Student: Which surface does this nanobody cover? Its target is the S23 ribosomal protein from Desulfofervidus auxilii.

Target: MAWRHLKNLKGKRNCFSINVPTFQRVNVHKEGKEEMEKGKYGQIKHFTDIEAWKLGREIRKSIYTLVKTLPNEEKYNLNSQMRRAAISTTANIAEGYGRYHYQENIQFCRQSRGSMYEMQDHLITCLDEGYITKEDYDRMYSLTKNAIRAINGYIKLLQRQQQAERERETENRK

Starting nanobody: QVQLQESGGGLVQPGGSLRLSCAASGTDVSKNTMGWYRQAPGKERELVASINSDSVTRYAESVEGRFTISRDNVKNTLYLQMNSLKPEDTAMYYCRDMNSKSWGQGTQVTVSS

Tutor: It covers two neighbouring stretches of helix and loop, around target L66 to E74 and G130 to D136. The binder's CDR loops gather around target T69 and P71, while its framework Y37 and L47 rest against target G130, I132 and T133. All structures and binding outcomes here come from computation, not measurement.

Student: What do S53L in CDR2 and M98V in CDR3 do?

Tutor: This variant underperforms the start in silico. Binder L53 only grazes target N72, as serine does, and V98 keeps methionine's contacts with target P71 and Y131. Elsewhere, packing against target K68 and L66 is lost, which may contribute. The start remains the current lead.

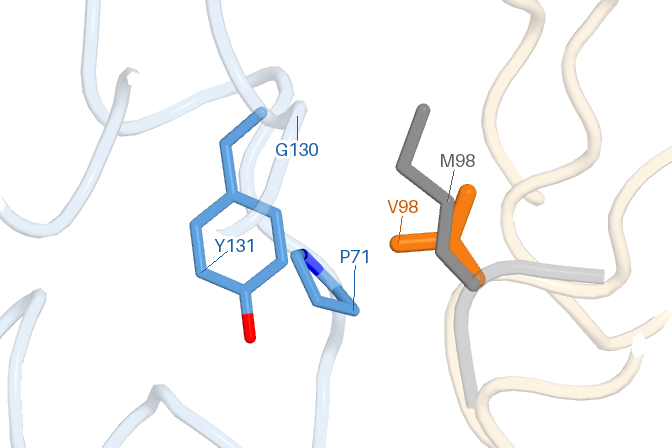
M98V beside target P71, G130 and Y131, with the old side chain gray, the new one orange and target residues blue. Dashes in these pictures mark polar contacts in a single prediction; the discussion ignores those that don't recur across predictions.

Student: How about Y59V in CDR2 with N99Y in CDR3?

Tutor: The pair underperforms in silico and is dropped. Binder position 59 loses a faint contact with target T133, and position 99 one with P71. Perhaps more importantly, binder R58 loses its hydrogen bonds to target L66 and T69 and sits near the target's like-charged R139.

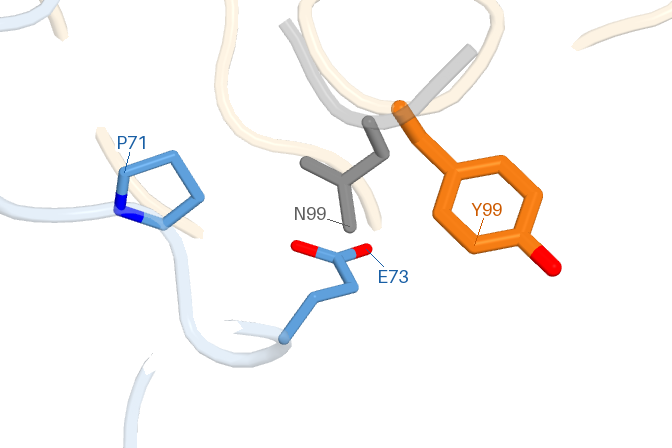
N99Y beside target P71 and E73.

Student: And S53Q with R58N, both in CDR2?

Tutor: This variant outperforms the start in silico and becomes the current lead. The longer Q53 rests against target N72. N58 gives up several of arginine's contacts, but still touches target T69 and replaces the salt bridge to D136 with a hydrogen bond. Neutral amides may suit these spots, though neither change can be credited separately.

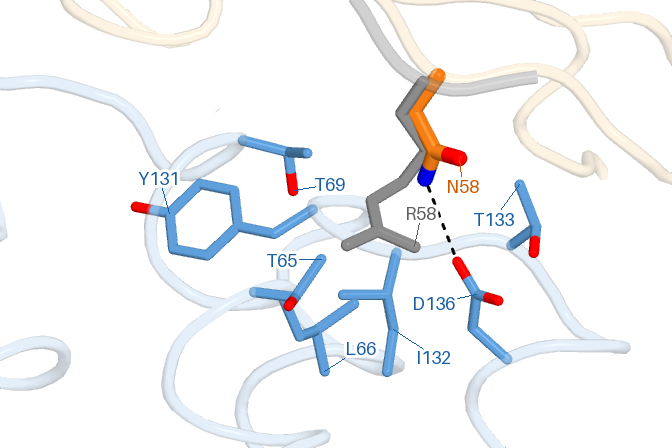
R58N among target L66, T69, I132 and D136.

Student: What happens with R96L and M98H in CDR3?

Tutor: In silico, they underperform the current lead by a wide margin. Leucine cannot make arginine's hydrogen bond to the backbone of target E129, and histidine puts a polar ring where methionine meets target P71 and Y131. The variant cannot be placed reliably on the target, so these explanations are tentative.

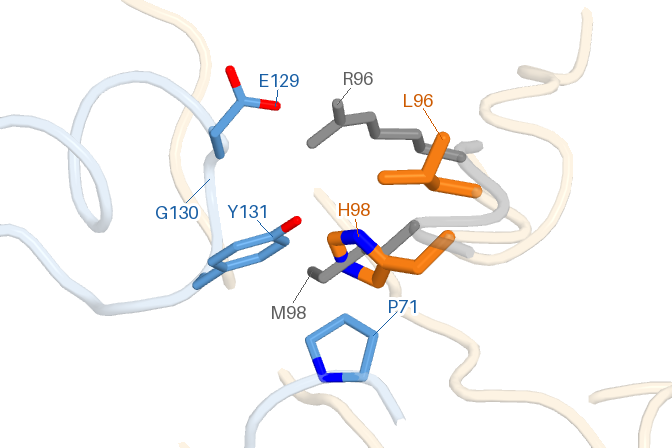
R96L and M98H with target P71, E129, G130 and Y131.

Student: What about T33F alone, in CDR1?

Tutor: It underperforms in silico, so the lead keeps threonine. The ring reaches target Y131 as well as P71, and binder N52 and Q53 gain hydrogen bonds. However, binder M98 loses contact with target P71, suggesting that phenylalanine and methionine compete for space.

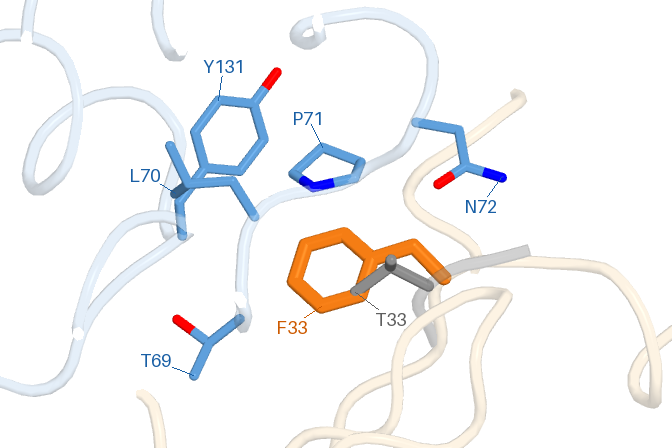
T33F near target L70, P71 and Y131.

Student: Suppose N58S in CDR2 comes with K101Y in CDR3?

Tutor: That roughly matches the current lead in silico and is not kept. The binder sits differently, with S58 making no lasting contact. Y101 trades lysine's salt bridge with target E129 for hydrogen bonds to target S62 and R139 and packing against T65, L66 and D136.

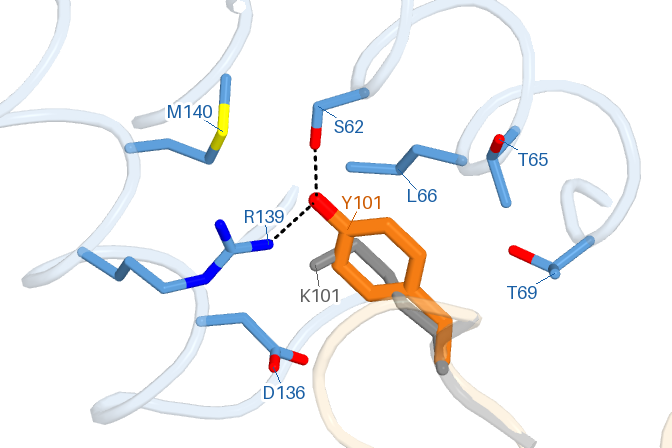
K101Y near target S62, T65, L66, D136 and R139, with the old binder laid onto the new pose.

Student: And Q53L with K101H?

Tutor: This variant underperforms in silico and is set aside. L53 still lies against target N72 but has no polar tip. H101 hydrogen-bonds to target E73 instead of pairing with E129, and binder M98 loses target Y131. Either the missing amide or the missing charge could matter.

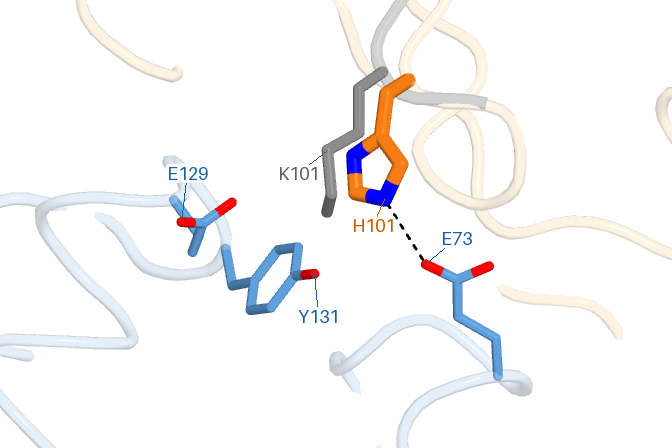
K101H with target E73, E129 and Y131.

Student: How does T33F fare alongside N52Q in CDR2?

Tutor: It underperforms heavily in silico, with no dependable binding geometry. In the lead, binder N52 hydrogen-bonds to the backbone of target K68. Glutamine's extra carbon might misplace that amide, especially with a bulky ring nearby, but that is conjecture.

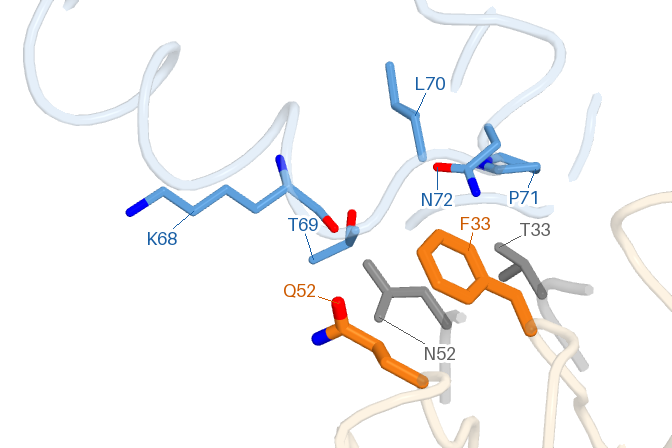
T33F and N52Q beside target K68 through N72.

Student: What does D54E in CDR2 do?

Tutor: It comes out about level in silico, and the lead stays. Neither acidic side chain makes a consistent target contact, so the extra length probably has little to act on.

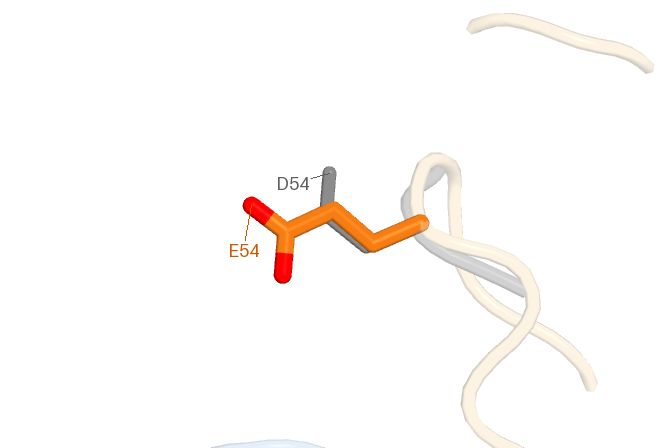
D54E with the old binder laid onto the new pose and no target residue close enough to draw.

Student: And its neighbour, S55G?

Tutor: In silico there is little difference, and serine is retained. Glycine removes the side chain and allows more backbone freedom, but neither residue steadily engages the target.

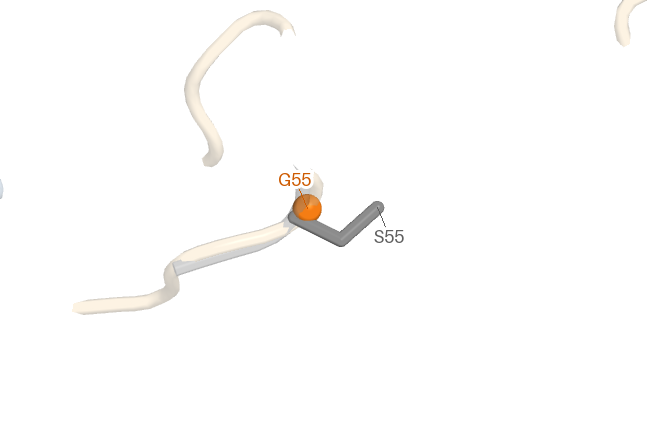
S55G, with no target residue close enough to draw.

Student: What about Y59V by itself?

Tutor: It outperforms the current lead in silico and is carried forward. Valine, like tyrosine, only brushes target T133, and binder M98 loses target Y131, so the contacts do not explain the gain. The earlier setback with Y59V may reflect its partner N99Y, or the different residues then at binder positions 53 and 58.

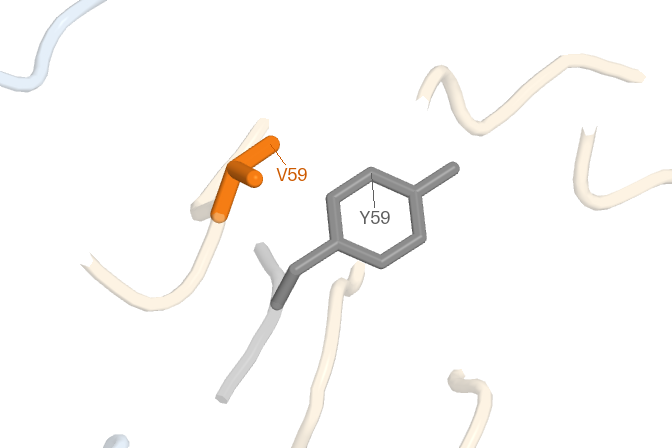
Y59V, with no target residue close enough to draw.

Student: What if T33F is paired with M98K?

Tutor: Together they outperform in silico, giving a new lead. F33 lies against target L70, P71 and Y131. K98 touches P71 and Y131 too, and hydrogen-bonds to the latter. Binder N52 and Q53 gain bonds to the backbone of target L70 and N72, although binder R96 and K101 let go of target E129. Lysine's flexible stem and polar tip may accommodate the ring better than methionine does, but no variant isolates M98K, and V59 is now present too.

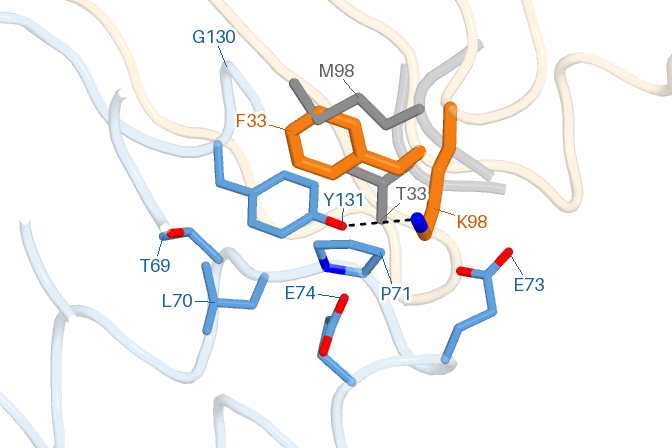
T33F and M98K around target L70, P71 and Y131.

Student: How do F33T and K98L compare with that?

Tutor: They underperform in silico, so F33 and K98 stay. T33 reaches only target P71, while L98 keeps the packing but cannot hydrogen-bond to target Y131. The bonds to the backbone of target L70 and N72 disappear, and restored contacts with E129 apparently do not compensate.

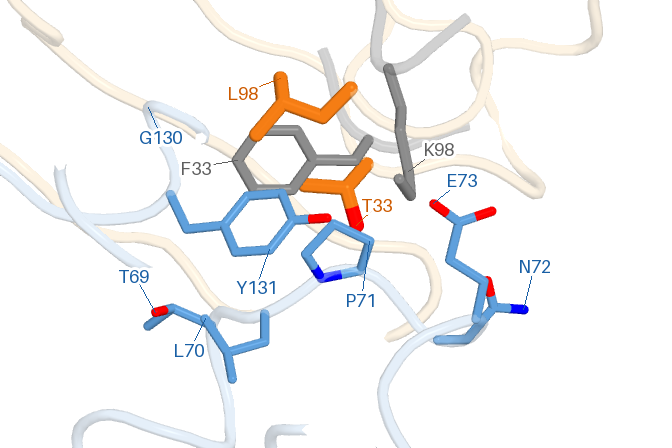
F33T and K98L around target L70, P71, N72 and Y131.

Student: And Q53Y with K98Q?

Tutor: This variant underperforms sharply in silico. Y53 leans on target P71 and N72 but loses glutamine's hydrogen bonds to N72 and E73. Q98 retains lysine's contacts and adds a bond to target E73. Losing the bonds at position 53, or a positive charge near the target's glutamates, could explain the drop.

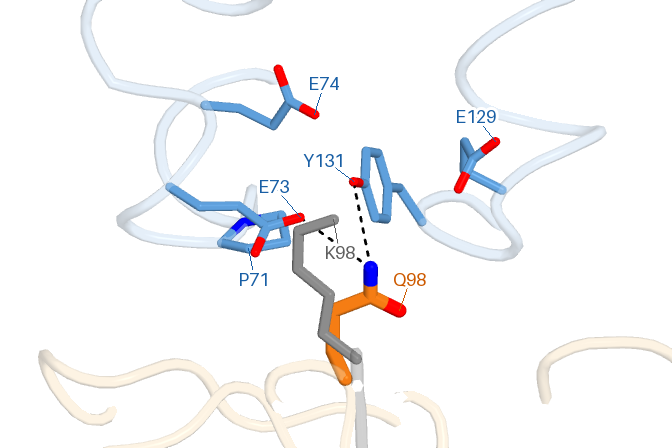
K98Q near target P71, E73, E74, E129 and Y131.

Student: What about Q53S and N58R, which restore the starting residues?

Tutor: The reversal underperforms in silico. S53 hydrogen-bonds to target N72 but loses the packing there and the bond to E73. R58 regains its salt bridge with target D136, yet sits near the target's positive R139, which may offset the attraction. This again supports the two amides as a pair.

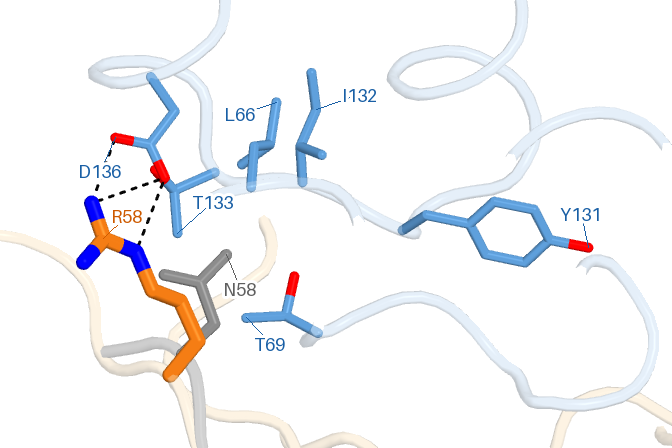
N58R among target L66, T69, I132 and D136.

Student: Which design is best overall?

Tutor: The one carrying T33F, S53Q, R58N, Y59V and M98K. It far outperforms the start in silico, and its interface is predicted with confidence.

Its sequence: QVQLQESGGGLVQPGGSLRLSCAASGTDVSKNFMGWYRQAPGKERELVASINQDSVTNVAESVEGRFTISRDNVKNTLYLQMNSLKPEDTAMYYCRDKNSKSWGQGTQVTVSS

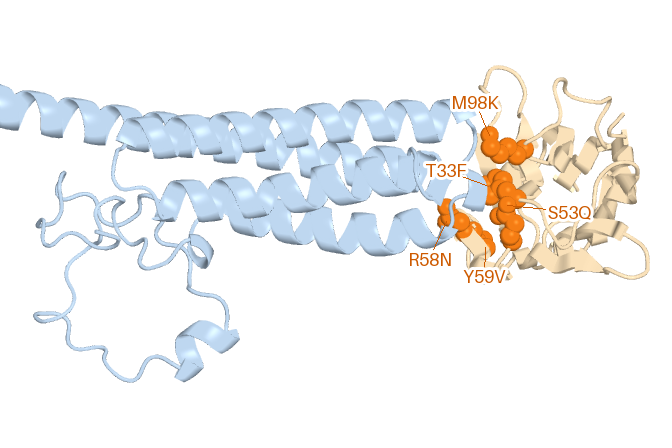
The final complex, with the target pale blue, the binder pale orange and side chains that differ from the start as orange spheres.

Student: So what does this target want from a binder?

Tutor: The predictions favor covering target P71 and Y131 with an aromatic ring at binder position 33, partnered by lysine at 98. In CDR2 they favor neutral amides: N52 for the backbone of target K68 and L70, Q53 for target N72 and E73, and N58 for target T69 and D136. Valine is preferred to tyrosine at binder position 59, for unclear reasons. The unchanged framework residues Y37, L47, A60, E61 and S62 cover target G130, I132, T133 and E135, while binder positions 54 and 55 tolerate the small changes tried.

The predictions discourage F33 while M98 remains. Variants with leucine or tyrosine at 53, glutamine at 52, leucine at 96, tyrosine at 99, or valine, histidine, leucine or glutamine at 98 also fall behind, though each carries a second change that may share the blame.